Interviewer: The target is a bacterial restriction endonuclease, with the sequence: MPSEINQFGWVILDVPEGAERLAIQIRQERDKMYGNIYAERETDERWVGDLGEIVFKSFLKDRKVPKTQFEWIQEDAAGRADFIMMDSSKLDVKTVKRKVPVRSDYTAQITAQHIEEDVEHYFFMSYQNNEKKMTLIGGISKAEFKKHAIYYGEGAQVHNNYTIRAGHEIYNINVTKLIPPDRWLEQFTK

The starting minibinder is: MLTEKELKKQKENFELIADYLQKKGYSKKFKSEAAFKAFLRRFLKKLGFSSSDASVDELFDIVMQ

In silico complex, binder last:
């Protein structure tokens, strides 16, 4: 994928149509397998997570990481991680859709329901669907994320007119606390 | 016939598709090369890509490398 790196070390990729079409197809097949045929509106945007995994795999390939040094995980068994990295640590890739480019005053979030999942690292991405651009923002260990993230529990007011409902609790971190993609990747190389 | 630019885009898209198919182990789900290529043709068609014999052969070669 063609790429550029901005002043924050974020990697900005042009997403080819094949990646988007594949992500949509993957989500459709998962919905058929798990009986999600009745939840029509959930299929509109859930494929963005599948796209994020495809793009992350392509990023590793573009950085010449050998296929033998990591694993892109099938979810069938016990794994809830998206990847196993070169040092055997488990990684989740978190992708959100945005209408505008991500900015340095934006946050990345992990829902409280997911903070206890068996992973050691998060990697965050932002997809501009109208521009077909993915911004790879960077990664962070779960331990470091918990150290810096702000928790918003039930009833907490995040912004004007945005109050956390029960079951929607979140951890937020400013995107500048993430380690930019190439520096983040270096921690896994020998 | 595809132009040189279109062939480059096809290869880029096919490498992404092949990565997914390799991850899912699809090459091991079929009893013969012909059965697998028949699946690849249907899959390409569903995704809206060229499903010509040349395109199917290209995707097959990438998946099997």
């Amino acid at each position: 994928m063609p790429s550029e790196i901005n002043q924050f070390g974020w990697v900005i990729l042009d997403v080819p149509e094949g990646a988007e079409r594949l992500a949509i197809q993957i989500r459709q097949e998962r919905d058929k397998m798990y009986g999600n045929i009745y939840a029509e509106r959930e299929t509109d945007e859930r494929w963005v997570g599948d796209l994020g995994e495809i793009v992350f795999k392509s990023f590793l390939k573009d950085r010449k990481v050998p296929k033998t040094q990591f694993e892109w995980i099938q979810e069938d068994a016990a794994g809830r991680a998206d990847f196993i990295m070169m040092d055997s640590s488990k990684l989740d890739v978190k992708t959100v859709k945005r209408k505008v480019p991500v900015r340095s005053d934006y946050t990345a979030q992990i829902t409280a329901q997911h903070i206890e999942e068996d992973v050691e690292h998060y990697f965050f991405m932002s997809y501009q669907n109208n521009e077909k651009k993915m911004t790879l923002i960077g990664g962070i260990s779960k331990a470091e994320f918990k150290k810096h993230a702000i928790y918003y529990g039930e009833g907490a007011q995040v912004h004007n007119n945005y109050t956390i409902r029960a079951g929607h609790e979140i951890y937020n971190i400013n995107v500048t606390k993430l380690i930019p993609p190439d520096r983040w990747l270096e921690q896994f190389t020998k | 016939m595809l132009t040189e630019k279109e062939l480059k885009k096809q290869k880029e898209n096919f490498e992404l598709i092949a990565d997914y198919l390799q991850k899912k182990g699809y090459s091991k789900k079929f009893k013969s090369e012909a059965a697998f290529k028949a699946f690849l043709r249907r899959f390409l068609k569903k995704l809206g890509f060229s499903s010509s014999d040349a395109s199917v052969d290209e995707l097959f070669d990438i998946v099997m490398q």

Designer: All structures and binding outcomes here are computed, not measured.

Interviewer: The first trial combines N13→S, K24→Q and F49→E. What do the original residues touch?

Designer: In the binder's first helix, N13 hydrogen-bonds to the backbone of target G18, and K24 rests on target Q74. F49, in a loop, lies against target G18 and R21. The variant comes out behind in the prediction, with no reliable placement on the target. Trading an aromatic ring for a charge may cost packing, but any of the swaps could be responsible.

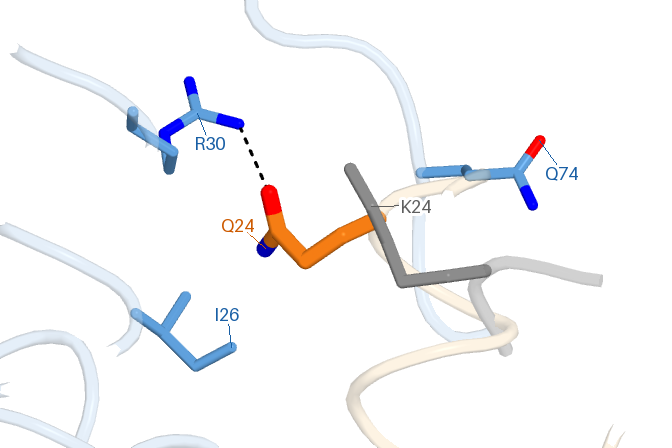
K24→Q near target I26, R30 and Q74, with the old side chain gray, the new one orange and target residues blue. Throughout, dashed lines are the polar contacts of just the one model drawn; the text goes by what most predictions agree on, which may be fewer bonds.

Interviewer: What about K24→R with K46→R?

Designer: K24 meets target Q74, while K46, in the second helix, leans on target Q25. The prediction puts this pair behind, and the binding pose is uncertain. Both swaps keep the positive charge, so arginine's bulkier tip may fit poorly at one site or both.

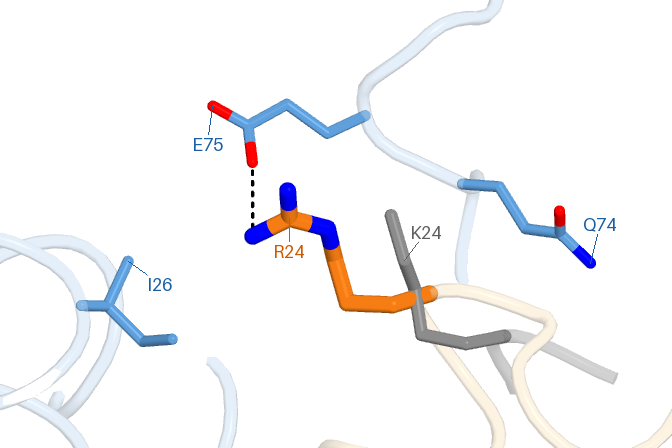
K24→R beside target I26, Q74 and E75.

Interviewer: Next are E12→H, L16→M and K24→S.

Designer: All sit in the first helix. E12 touches target P16, L16 nestles against target M1, P16 and A19, and K24 reaches target Q74. This set comes out far behind in the prediction. No dependable pose emerges, so contacts cannot explain the loss.

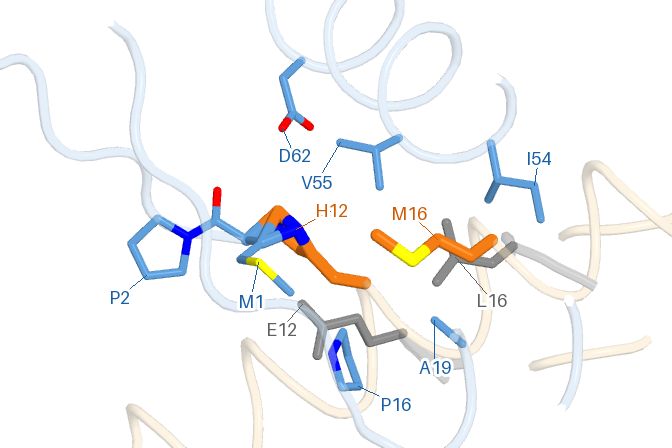
L16→M and E12→H near target M1, P2, P16 and A19.

Interviewer: And N13→Y, L16→Y and K46→L?

Designer: These replace the hydrogen-bonding residue at target G18, the leucine on the target's nonpolar patch around P16, and the lysine on target Q25. In the prediction they fall behind, without a trustworthy pose. Position 13 lies close to the target backbone, where a ring might be crowded, though that swap isn't tested alone.

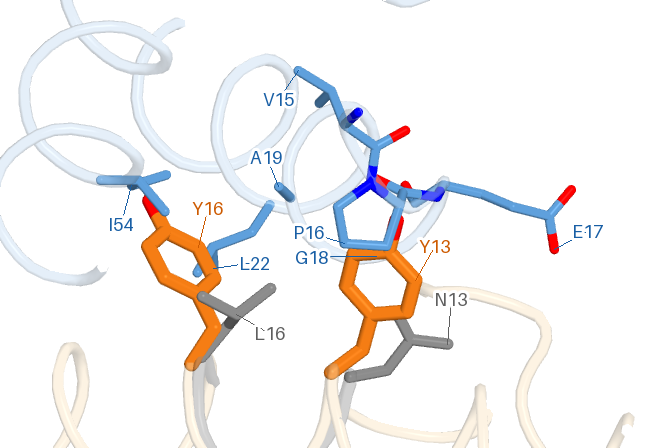
L16→Y and N13→Y, overlaid on the earlier pose, near target P16, G18, A19 and L22.

Interviewer: How do E15→T and Y20→F fare?

Designer: Binder E15 forms a salt bridge with target K61, and Y20 covers target L22 and I26. The starting design stays ahead in the prediction, and the variant's placement is unclear. Threonine cannot make that salt bridge and phenylalanine lacks the hydroxyl; either loss could matter.

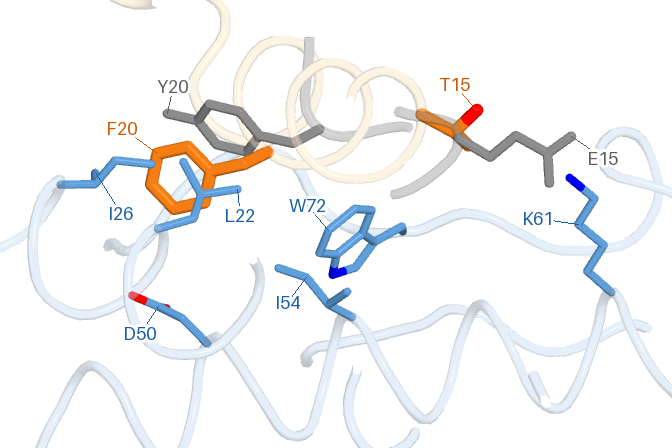
Y20→F and E15→T with target L22, I26 and K61.

Interviewer: Take L16→I with G48→R.

Designer: L16 contacts target M1, P16 and A19, and loop residue G48 hydrogen-bonds through its backbone to target R21. This pair comes out far ahead in the prediction and becomes the parent sequence, the one later swaps build on. I16 keeps P16 and A19, R48 keeps the backbone bond, and binder K46 loosens from target Q25. Those contacts don't account for the gain, and neither swap can be credited alone.

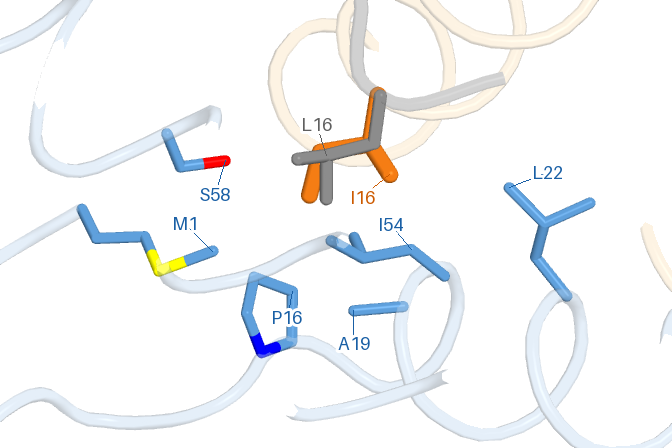
L16→I among target M1, P16, A19 and I54.

Interviewer: What happens with K46→L and F49→L?

Designer: K46 now only grazes target Q25 and E29, while F49 sits on target G18 and R21. The variant lands behind the parent sequence in the prediction. L46 just brushes Q25, and L49 makes only glancing contact with target E17, G18 and R21. Binder E12 and I16 pick up target M1, but that apparently doesn't offset the changes around the loop.

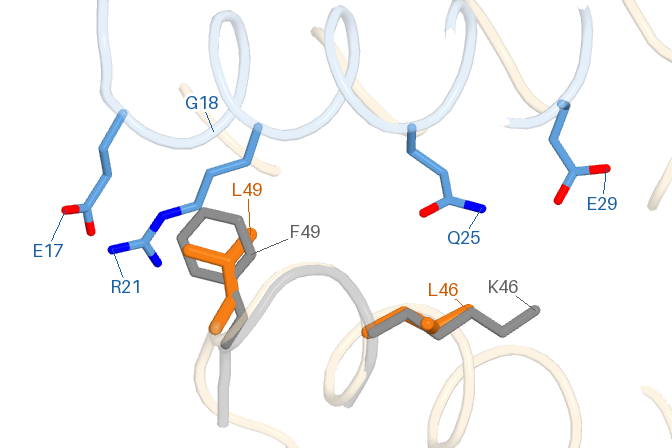
F49→L and K46→L near target G18, R21, Q25 and E29.

Interviewer: Suppose we take I16→L and I17→N.

Designer: I16 rests on target P16 and A19, and its neighbor I17 skims target L22. The prediction leaves this variant far behind, with no credible pose. Leucine was at 16 originally, which casts some suspicion on asparagine, a polar residue and poor helix former, replacing a nonpolar one. Undoing the earlier swap at 16 could also contribute.

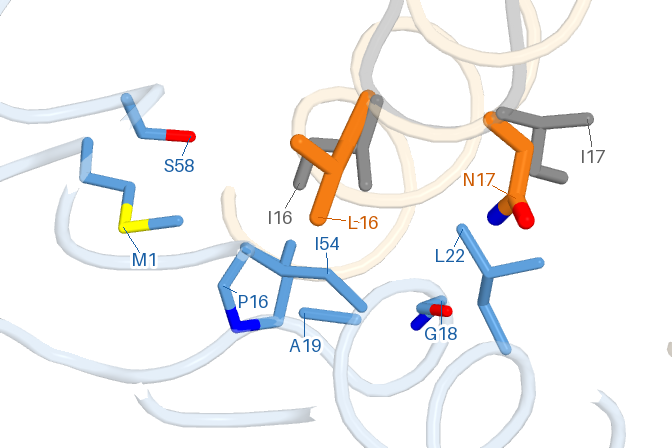
I16→L and I17→N, overlaid on the earlier pose, near target P16, A19 and L22.

Interviewer: Now N13→S, F43→Y and F49→L.

Designer: N13 bonds to and presses against target G18. F43, in the second helix, touches target L22, and F49 covers target G18 and R21. Together the swaps come out ahead in the prediction, and all three enter the parent sequence. The smaller S13 keeps the backbone hydrogen bond, Y43 stays on L22, and L49 shifts to target E17. Binder I16 gains target M1, and K46 regains target Q25, so the binder may seat better. S13 and L49 each appeared in a losing combination, which shows how little a group's outcome says about one member.

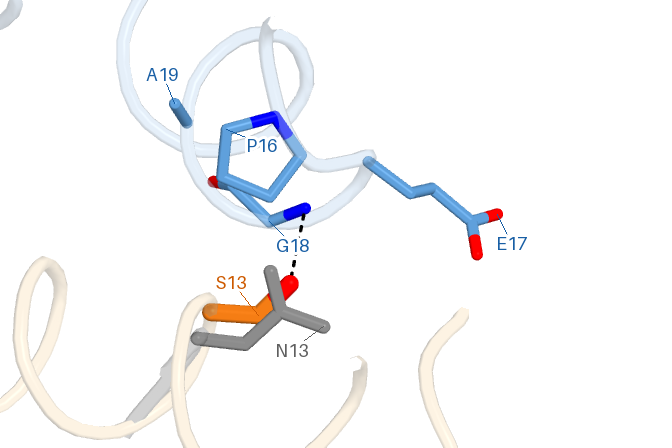
N13→S beside target P16, E17, G18 and A19.

Interviewer: What does L49→F do by itself?

Designer: L49 touches only target E17. Restoring phenylalanine comes out about level in the prediction, so the parent sequence keeps leucine. The ring contacts target E17, G18 and R21, and binder R48 is no longer close to the like-charged R21, yet there is no clear benefit. That suggests the previous gain owes more to S13, Y43 or both.

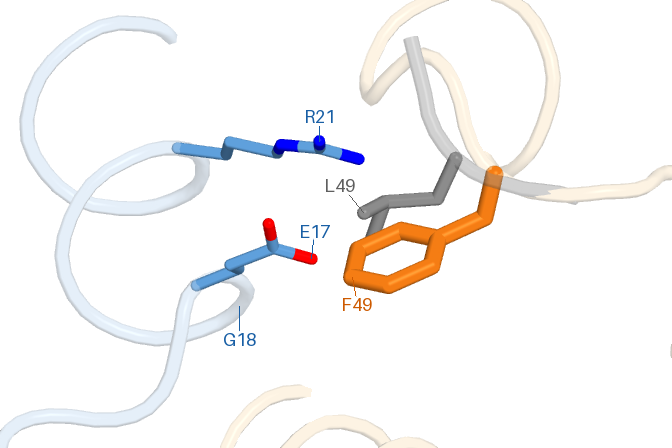
L49→F with target E17, G18 and R21.

Interviewer: And Y20→R alone?

Designer: Y20 lies across target L22, I26 and Q74. With arginine, the design drops far behind in the prediction and has no reliable pose. A flexible, charged side chain is probably a poor substitute for a flat ring over the nonpolar leucine and isoleucine.

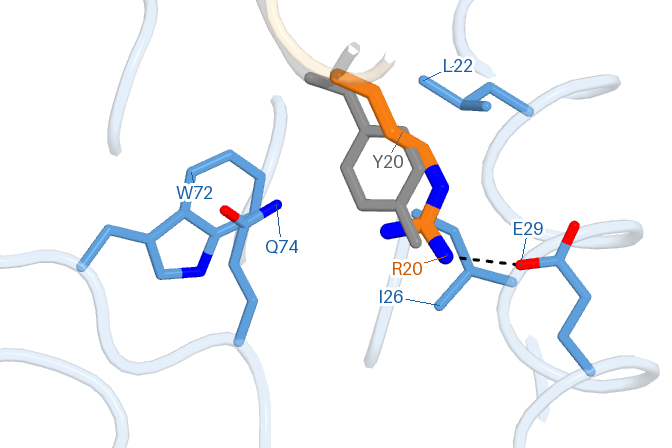
Y20→R near target L22, I26, E29 and Q74.

Interviewer: How about I16→Y?

Designer: I16 contacts target M1, P16 and A19. Tyrosine comes out far ahead in the prediction and joins the parent sequence. It keeps all three contacts and extends to I54, V55 and S58 on another target helix, probably filling a largely nonpolar hollow that isoleucine cannot span. Binder S13 settles against target G18, and K23 gains a salt bridge to target E53 and a hydrogen bond to the backbone of target I73, although L49 leaves target E17. The earlier loss with Y16 therefore likely reflects its companion swaps or the different background.

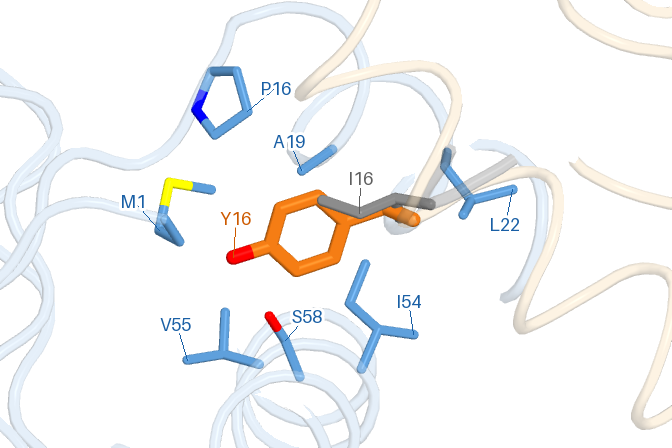
I16→Y among target M1, P16, A19, I54, V55 and S58.

Interviewer: Consider E12→L with I17→F.

Designer: E12 lies against target M1 and P16, and I17 against target L22. The parent sequence remains far ahead in the prediction, while the variant's position is unresolved. Phenylalanine may be too bulky at 17, or the partly polar surroundings of 12 may favor glutamate; this trial cannot separate the two.

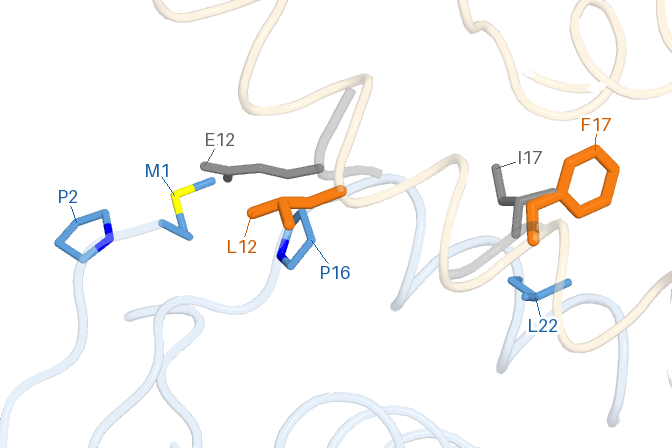
E12→L and I17→F near target M1, P2, P16 and L22.

Interviewer: What about Y16→V, Y20→H and K23→R?

Designer: Y16 fills the hollow, and Y20 covers target L22 and I26 while hydrogen-bonding to target E29. K23 pairs with target E53 and D76, rests on W72 and Q74, and bonds to the I73 backbone. The variant comes out far behind in the prediction. V16 reaches only A19, and H20 keeps L22 and I26 but loses E29. R23 stays on W72 and Q74 and hydrogen-bonds to Q74, but lacks both salt bridges. Binder D19 also loses its bridge to target K61. An emptier hollow and fewer polar links probably share the blame.

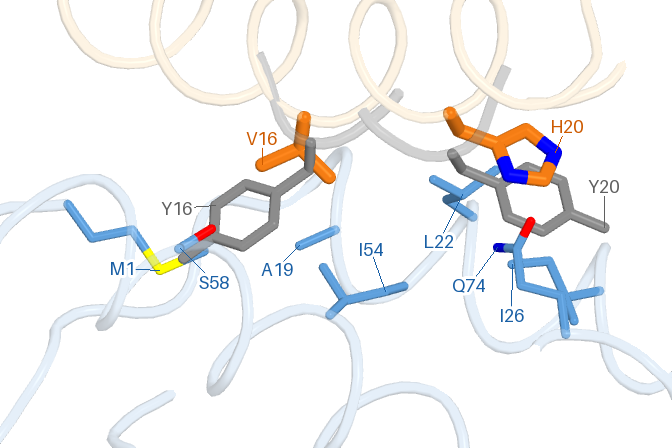
Y16→V and Y20→H with target A19, L22, I26, I54 and S58.

Interviewer: And Y20→K, R48→V and L49→F?

Designer: Y20 engages target L22, I26 and E29. R48 makes its backbone bond to target R21, despite their matching charges, and L49 touches target G18. The prediction places this set far behind, with no convincing pose. L49→F was neutral earlier and arginine at 20 did badly alone, so lysine is the leading suspect, though valine may also strain the loop.

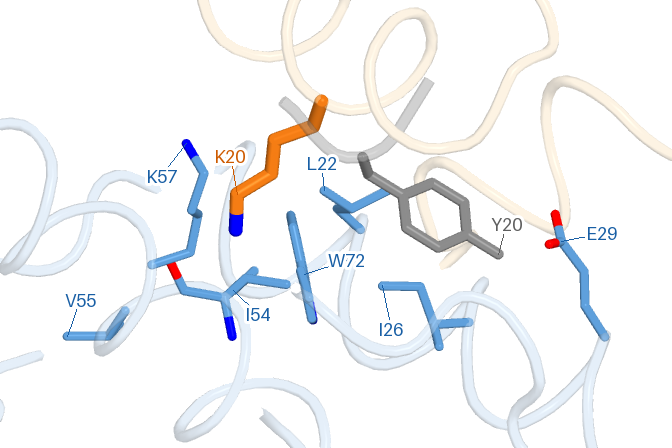
Y20→K, overlaid on the earlier pose, near target L22, I26 and E29.

Interviewer: Which design is best overall?

Designer: The one carrying N13→S, L16→Y, F43→Y, G48→R and F49→L. It comes out far ahead of the start in the prediction, with a confidently modelled interface. Its sequence is: MLTEKELKKQKESFEYIADYLQKKGYSKKFKSEAAFKAFLRRYLKKLRLSSSDASVDELFDIVMQ

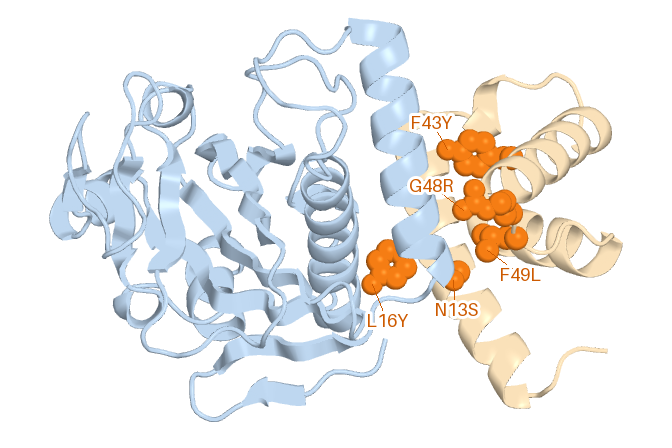
The whole final complex, with the target pale blue, the binder pale orange and side chains that differ from the start as orange spheres.

Interviewer: What does this target want from a binder?

Designer: The predictions most clearly favor two tyrosines on the binder's first helix. Y16 spans the hollow from target M1, P16 and A19 to I54, V55 and S58, and Y20 covers target L22 and I26 while bonding to E29. Binder I17 and Y43 add packing on L22, with Y43 also bonding to E29.

Around that core, the favored design has a small hydrogen-bonding residue at 13 against target G18, and complementary charges: binder D19 meets target K57 and K61, K23 meets target E53 and D76, and K24 meets D76. Binder L47 and R48 hold target R21 through backbone hydrogen bonds, while 49 accepts leucine or phenylalanine.

The predictions argue against a positive charge at 20 and, less directly, against shrinking 16. Replacing E12, I17 or the lysines at 23, 24 and 46 also accompanies predicted losses, but only in combinations, so those cautions are tentative.